Engineer: The target is the ribosomal biogenesis protein NOP56 from Nitrososphaerota.

Target sequence: MESLAKQILNLFELRKNLEEHVNEQMEEEAPNISAILGTAVGARILAHAGSLKRLAMMPASTIQILGAEKALFRSLKTGANPPKHGILFQHAAVHAAPRWQRGKIARAVAAKAAIAARVDIFKGGLNEMLLDKLNVRIKEIADKYKEPVIKESKPEPKVKRKKSGRFMKRKRKNFGR

Starting minibinder: MRKRRAVRKARKLLNELLEYLERILRRAEGGGEDREVIRNFVEEIFELARIYLRLLEDSEEREEEEQ

The two are predicted to dock like this:
Amino acid sequence: MESLAKQILNLFELRKNLEEHVNEQMEEEAPNISAILGTAVGARILAHAGSLKRLAMMPASTIQILGAEKALFRSLKTGANPPKHGILFQHAAVHAAPRWQRGKIARAVAAKAAIAARVDIFKGGLNEMLLDKLNVRIKEIADKYKEPVIKESKPEPKVKRKKSGRFMKRKRKNFGR
Amino acid sequence: MRKRRAVRKARKLLNELLEYLERILRRAEGGGEDREVIRNFVEEIFELARIYLRLLEDSEEREEEEQ
Repeated sequence: MESLAKQILNLFELRKNLEEHVNEQMEEEAPNISAILGTAVGARILAHAGSLKRLAMMPASTIQILGAEKALFRSLKTGANPPKHGILFQHAAVHAAPRWQRGKIARAVAAKAAIAARVDIFKGGLNEMLLDKLNVRIKEIADKYKEPVIKESKPEPKVKRKKSGRFMKRKRKNFGR
Repeated sequence: MRKRRAVRKARKLLNELLEYLERILRRAEGGGEDREVIRNFVEEIFELARIYLRLLEDSEEREEEEQ
């Protein structure tokens, strides 16, 4: 019992020390990614991409969903609910936002992360305007979408069925419709 | 060269860390109510160590390409 409790305390210290090393490495190697994503989220994104070079070559849309595919496969095997977001959902601005803004903010964060990775791979040094532009964009999204988004148009209610399911069922459960 | 030696040392430490974490998991599976908490800690630490090693390897690879 006491030995296990001491081992748990050692785990706390080990995690703290590893986090510090990751943060230092991220600040050294990827200052712009660190500024846009934070060192923790940035490190997860960079490691998931495999390298800074690979990350710098990714379009924003790919960065936005990094990590979602692995959690989805686990969910399908275990029957647990699938996660809805990639690693970028852990970003403070995305997590803190109202649900109807999160996708838009995550896209904005991914766009700046893509630029940040390109600046970092070329060792361009910290570009403080990237974070400033991201913050402006997040504020624009918050101001524009203060309320949940409501479908603007309903000119064709006859076809307002759930996406015929054809697209989804046909791809995954099509075995002899 | 020096970064290559540092990466080898970090990889060795990661392997030793994995063995340590497995021993802790075996002790925790003795039926404590804290089993899931301990498992979550172990998984987090393992992920952090993997991330750190990947960052070091990437940095070394990029420096070798510059030479």

Analyst: Every structure and binding outcome here is computed rather than measured.

Engineer: How would binding shift if the binder took on p.Arg62Lys?

Analyst: It would likely weaken greatly. Arg62, in the binder's second helix, forms a salt bridge with target Glu29 and rests against target Leu52. The lysine variant cannot be placed reliably, so its contacts are unknown. Since the charge is kept, arginine's reach and broad guanidinium group may be what matters.

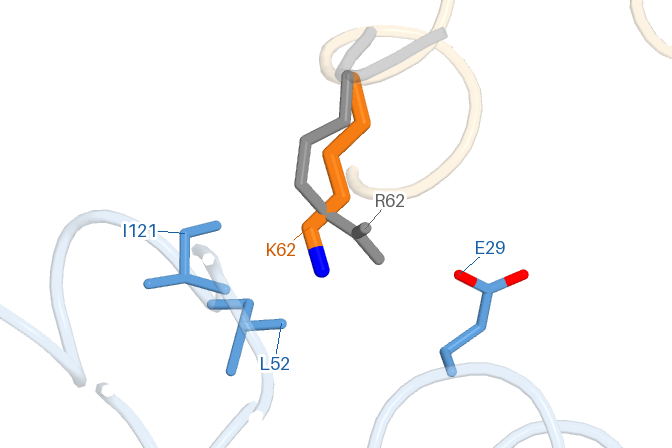
Here p.Arg62Lys is laid onto the earlier pose near target Glu29, Leu52 and Ile121, with the old side chain gray, the new orange and target residues blue. In every panel, a dashed line is a polar contact in that particular model; the text goes by what most predictions agree on, which may be fewer bonds.

Engineer: Would p.Leu48His with p.Asp58Val, both in helix 2, tighten or loosen the grip?

Analyst: Loosen it sharply, the prediction says. Histidine still meets target Leu18 and Glu19, but is more polar than leucine. Valine only grazes target Gly50 and Ser51, whereas aspartate sits against Ser51 and hydrogen-bonds to the target's Leu52 backbone. Either mutation could be responsible.

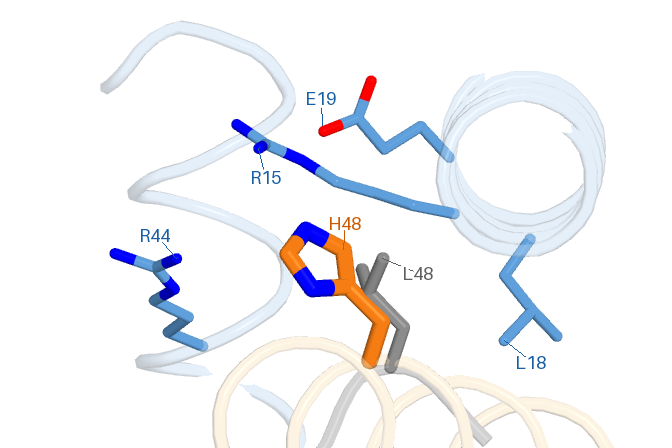
The p.Leu48His site is shown with target Arg15, Leu18, Glu19 and Arg44.

Engineer: True or false: p.Glu47Asp with p.Glu66Lys, along the same helix, would boost affinity.

Analyst: False; predicted affinity drops steeply. Shortening binder residue 47 removes a faint contact with target Arg44, and reversing the charge at 66 breaks a salt bridge to target Lys123. This step cannot separate their effects.

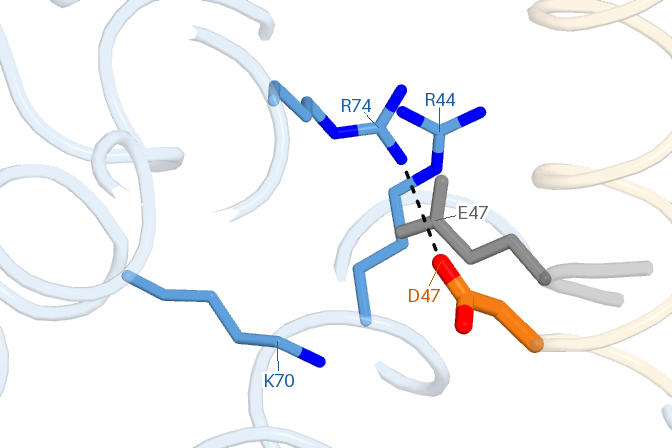
The p.Glu47Asp site appears with target Arg44, Lys70 and Arg74.

Engineer: Does a variant with p.Ile45Val and p.Leu55Val retain, exceed or fall short of the parent sequence's binding?

Analyst: It is predicted to roughly retain it, and the parent sequence stays. In helix 2, Val45 keeps target Leu14 but loses Leu11 and Arg15, while Val55 keeps target Gln25 and Met26 but loses Leu46. New contacts from binder Leu56 to target Gln25 and binder Asp58 to target Leu46 may compensate.

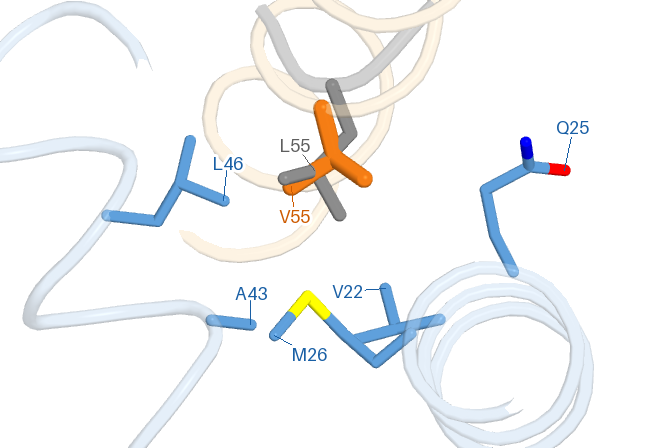
Target Val22, Gln25, Met26, Ala43 and Leu46 are drawn around p.Leu55Val.

Engineer: How would binding shift with p.Arg35Leu, early in helix 2?

Analyst: It would probably not shift much, and the mutation is not kept. Arginine has no stable target contact, and leucine merely brushes target Leu4, presumably burying little surface.

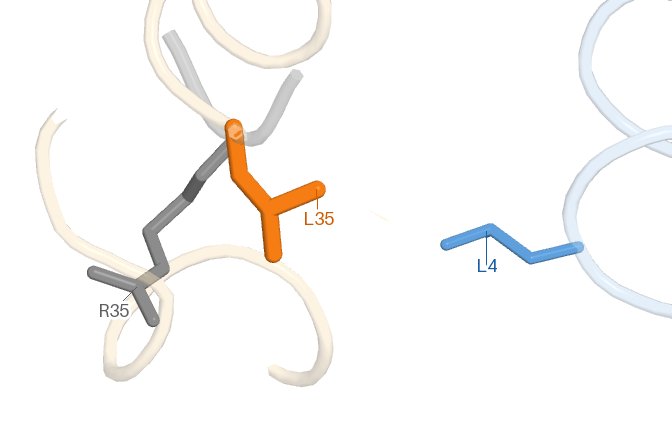
The p.Arg35Leu site is shown beside target Leu4.

Engineer: Would p.Ile24Val with p.Val42Ala tighten or loosen the grip?

Analyst: Tighten it, by prediction, so this becomes the parent sequence. In helix 1, Ile24 lies against target Gln7 and Leu11, which valine only skims. In helix 2, alanine gives up Val42's light touch on target Leu11. These contacts do not explain the gain, though smaller side chains might let the helices settle differently.

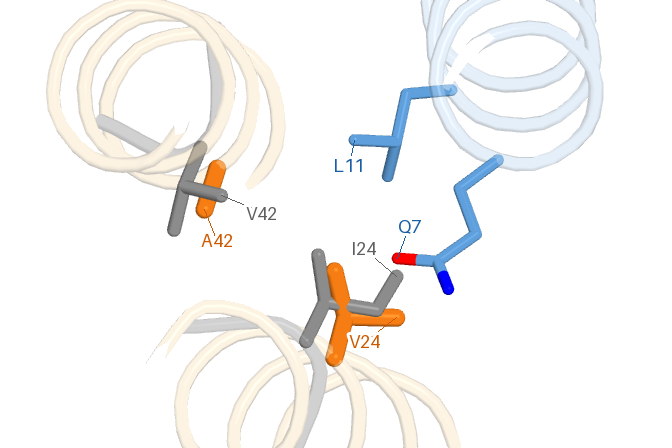
Both p.Ile24Val and p.Val42Ala appear with target Gln7 and Leu11.

Engineer: True or false: adding p.Ile38Met and p.Phe41Leu in helix 2 would raise affinity.

Analyst: True, predicted affinity rises, and both are carried forward. Binder Ile38 contacts target Leu4 and Leu11; the longer, flexible methionine also reaches Gln7 and Ile8. Binder Leu41 keeps target Leu11, Phe12 and Arg15 but gives up Ile8, which binder Asp34 now meets. Together, the mutations may fit this largely hydrophobic patch better.

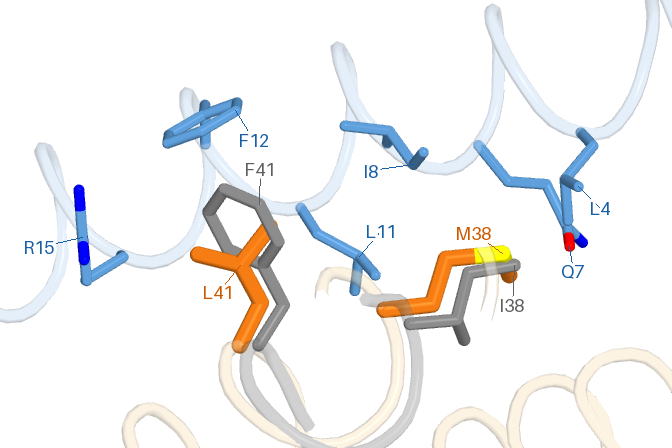
Target Leu4, Gln7, Ile8, Leu11, Phe12 and Arg15 are drawn around p.Ile38Met and p.Phe41Leu.

Engineer: Does p.Met1Ser retain, exceed or fall short of the parent sequence's binding?

Analyst: It exceeds it in the prediction and is kept. Neither residue, in the binder's N-terminal loop, holds a target contact. Binder Tyr20 newly settles against target Leu11, but any link to the mutation is indirect and unexplained.

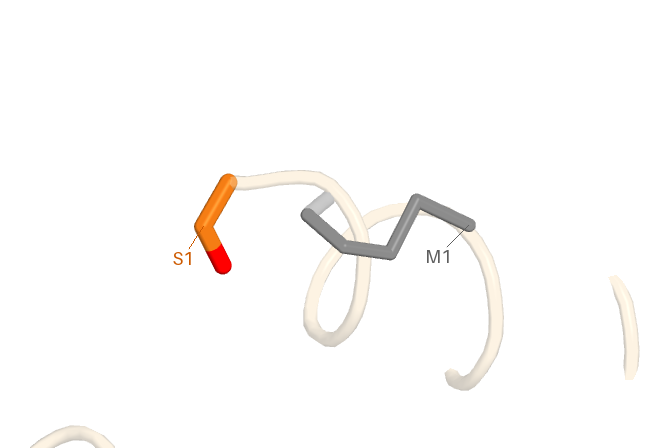
The p.Met1Ser site is shown with the old binder laid onto the new pose and no target residue near enough to draw.

Engineer: How would binding shift if this parent sequence took on p.Arg35Leu?

Analyst: It would likely weaken. Both residues only graze target Leu4, but binder Val24 loses the contact it now has with target Leu11, and binder Asp34 loses target Ile8. The same mutation is neutral in the starting design, so its effect seems to depend on the surrounding sequence.

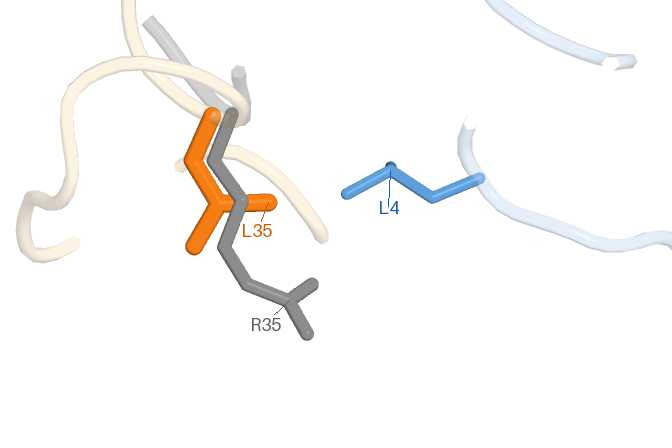
Target Leu4 is drawn beside p.Arg35Leu.

Engineer: Would p.Val37Phe with p.Met38Leu, neighbours in helix 2, tighten or loosen the grip?

Analyst: Loosen it, as modelled. Phenylalanine engages target Ile8 and Phe12, which valine hardly reaches, but Leu38 keeps only target Ile8, losing Leu4, Gln7 and Leu11. Binder Glu44 also comes near the like-charged target Glu19. The added ring may disturb the fit around it.

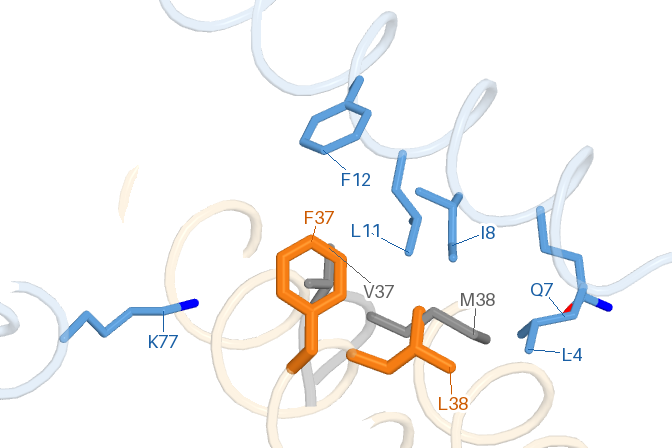
Both p.Val37Phe and p.Met38Leu appear with target Leu4, Gln7, Ile8, Leu11 and Phe12.

Engineer: True or false: p.Arg26Glu with p.Met38Leu would boost affinity.

Analyst: False; computed affinity goes down. Position 26 in helix 1 has no lasting target contact either way, and here Leu38 keeps methionine's partners. However, binder Val24 loses target Leu11 and binder Leu56 loses target Gln25. Both Leu38 variants share those losses, suggesting methionine fits better, though neither isolates it.

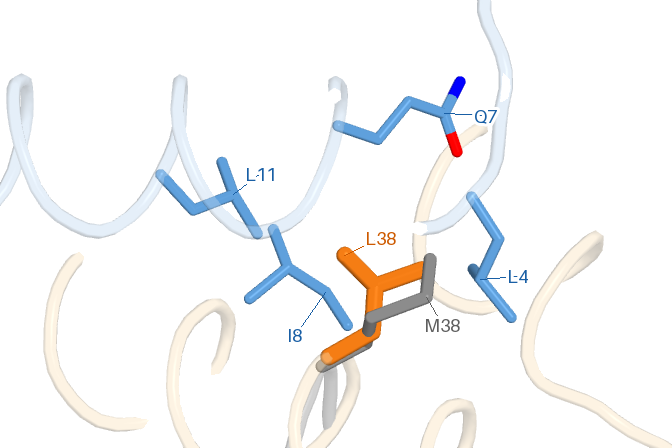
The p.Met38Leu site is shown with target Leu4, Gln7, Ile8 and Leu11.

Engineer: Does p.Arg35Leu with p.Glu47Asp retain, exceed or fall short of the parent sequence's binding?

Analyst: It is expected to fall short. Leu35 sits more firmly against target Leu4 than arginine does, and Asp47 preserves the salt bridge Glu47 now makes with target Arg44. Binder Val24 again loses target Leu11, but the contacts at the mutated sites do not explain the decline.

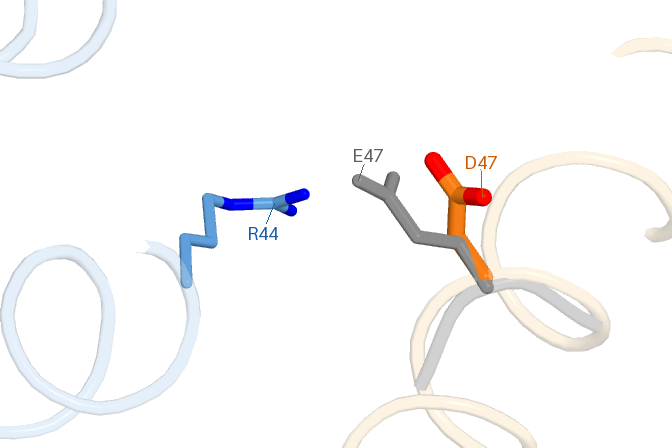
Target Arg44 is drawn beside p.Glu47Asp.

Engineer: How would binding shift with p.Ile45Pro and p.Leu55Met?

Analyst: It would likely weaken severely. Proline keeps target Arg15 but loses Leu11 and Leu14, while methionine loses target Leu46. Binder Arg27's hydrogen bond to target Gln7 also goes. Valines at these positions shed contacts with little effect, so proline, which lacks the backbone NH a helix needs, may be distorting helix 2. A cost from methionine remains possible.

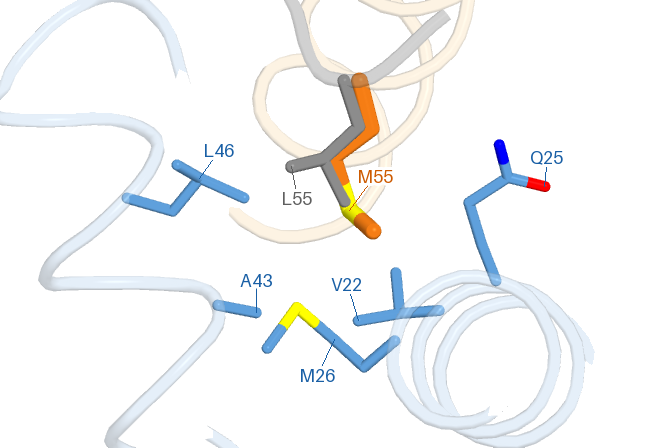
The p.Leu55Met site appears with target Val22, Gln25, Met26, Ala43 and Leu46.

Engineer: Would p.Tyr20Phe, in helix 1, tighten or loosen the grip?

Analyst: Loosen it, according to the prediction. Tyrosine leans on target Leu11, whereas phenylalanine scarcely reaches it, and binder Val24 loses that partner too. Only a hydroxyl is removed, so it may help position the ring.

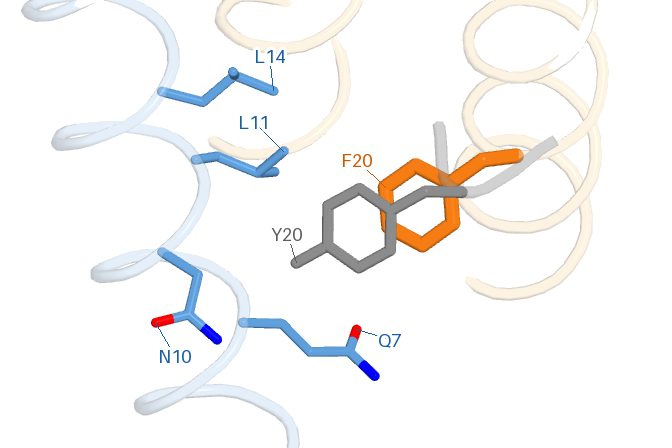
Target Gln7, Asn10, Leu11 and Leu14 are drawn around p.Tyr20Phe.

Engineer: True or false: p.Leu56His with p.Glu66Arg, in helix 2, would raise affinity.

Analyst: False; predicted affinity stays about level, and neither is kept. Histidine preserves leucine's contact with target Gln25. Arginine replaces the salt bridge to target Lys123 with a nearby like charge. That bridge thus seems dispensable here, so its loss may not explain the earlier drop involving p.Glu66Lys.

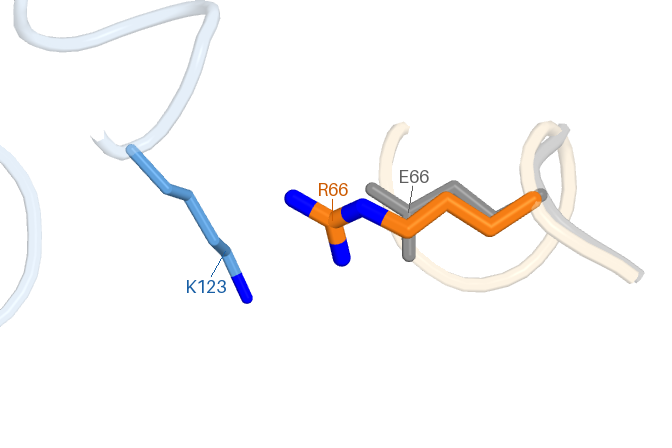
The p.Glu66Arg site is shown beside target Lys123.

Engineer: Does p.Glu47Asn with p.Leu48Tyr retain, exceed or fall short of the parent sequence's binding?

Analyst: It falls far short in the prediction. Neutral asparagine loses the salt bridge to target Arg44. Tyrosine keeps target Glu19 but leaves Leu18 for Arg15, Val22 and Ala43. Binder Lys3 and Arg27 also lose their links to target Glu29 and Gln7, respectively. Lost charge, added bulk or both may shift the binder.

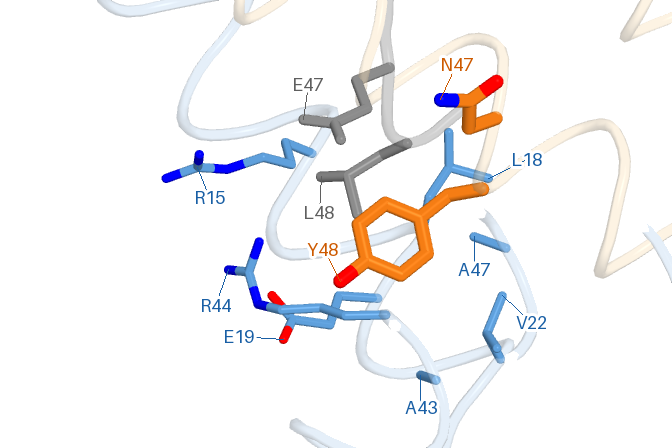
Both p.Glu47Asn and p.Leu48Tyr appear with target Arg15, Leu18, Glu19, Val22, Ala43 and Arg44.

Engineer: Which design is best overall?

Analyst: The one carrying p.Met1Ser, p.Ile24Val, p.Ile38Met, p.Phe41Leu and p.Val42Ala. Its predicted binding is far better than the starting design's, and its interface is modelled with confidence.

Final sequence: SRKRRAVRKARKLLNELLEYLERVLRRAEGGGEDREVMRNLAEEIFELARIYLRLLEDSEEREEEEQ

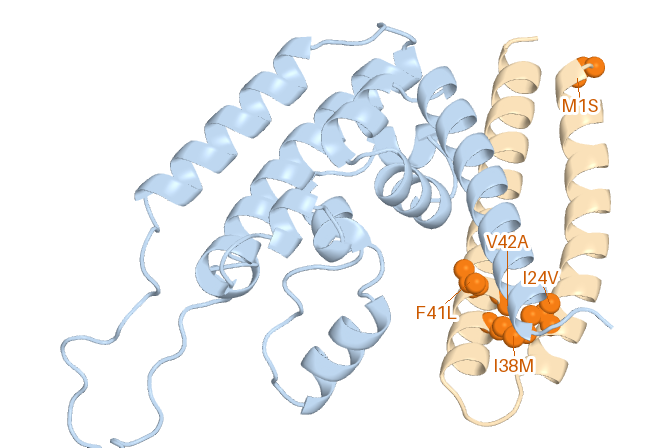
The final complex shows the target in pale blue and the binder in pale orange, with side chains that differ from the start as orange spheres.

Engineer: What does this target want from a binder?

Analyst: The predictions favor a hydrophobic face along helix 2. Binder Met38, Leu41 and Ile45 cover the target's Leu4, Ile8, Leu11, Phe12 and Leu14, with Tyr20 and Val24 from binder helix 1 also meeting target Leu11. Further along, binder Leu48, Ile51, Tyr52 and Leu55 meet target Leu18, Ala43, Val22 and Met26, respectively. Fit seems to matter more than size: the smaller Val24 and Ala42 help as a pair, and valines at 45 and 55 are tolerated together.

Around that face, the predictions favor arginine at 62 for target Glu29. The best design also has glutamates at 44 and 47 for target Arg15 and Arg44, and aspartate at 58 for the target's Leu52 backbone.

In the binder, they argue against Lys62, Phe20 and, in the improved sequence, Leu35. From paired mutations only, they also caution against proline at 45, histidine or tyrosine at 48, leucine at 38, valine at 58 and replacing Glu47.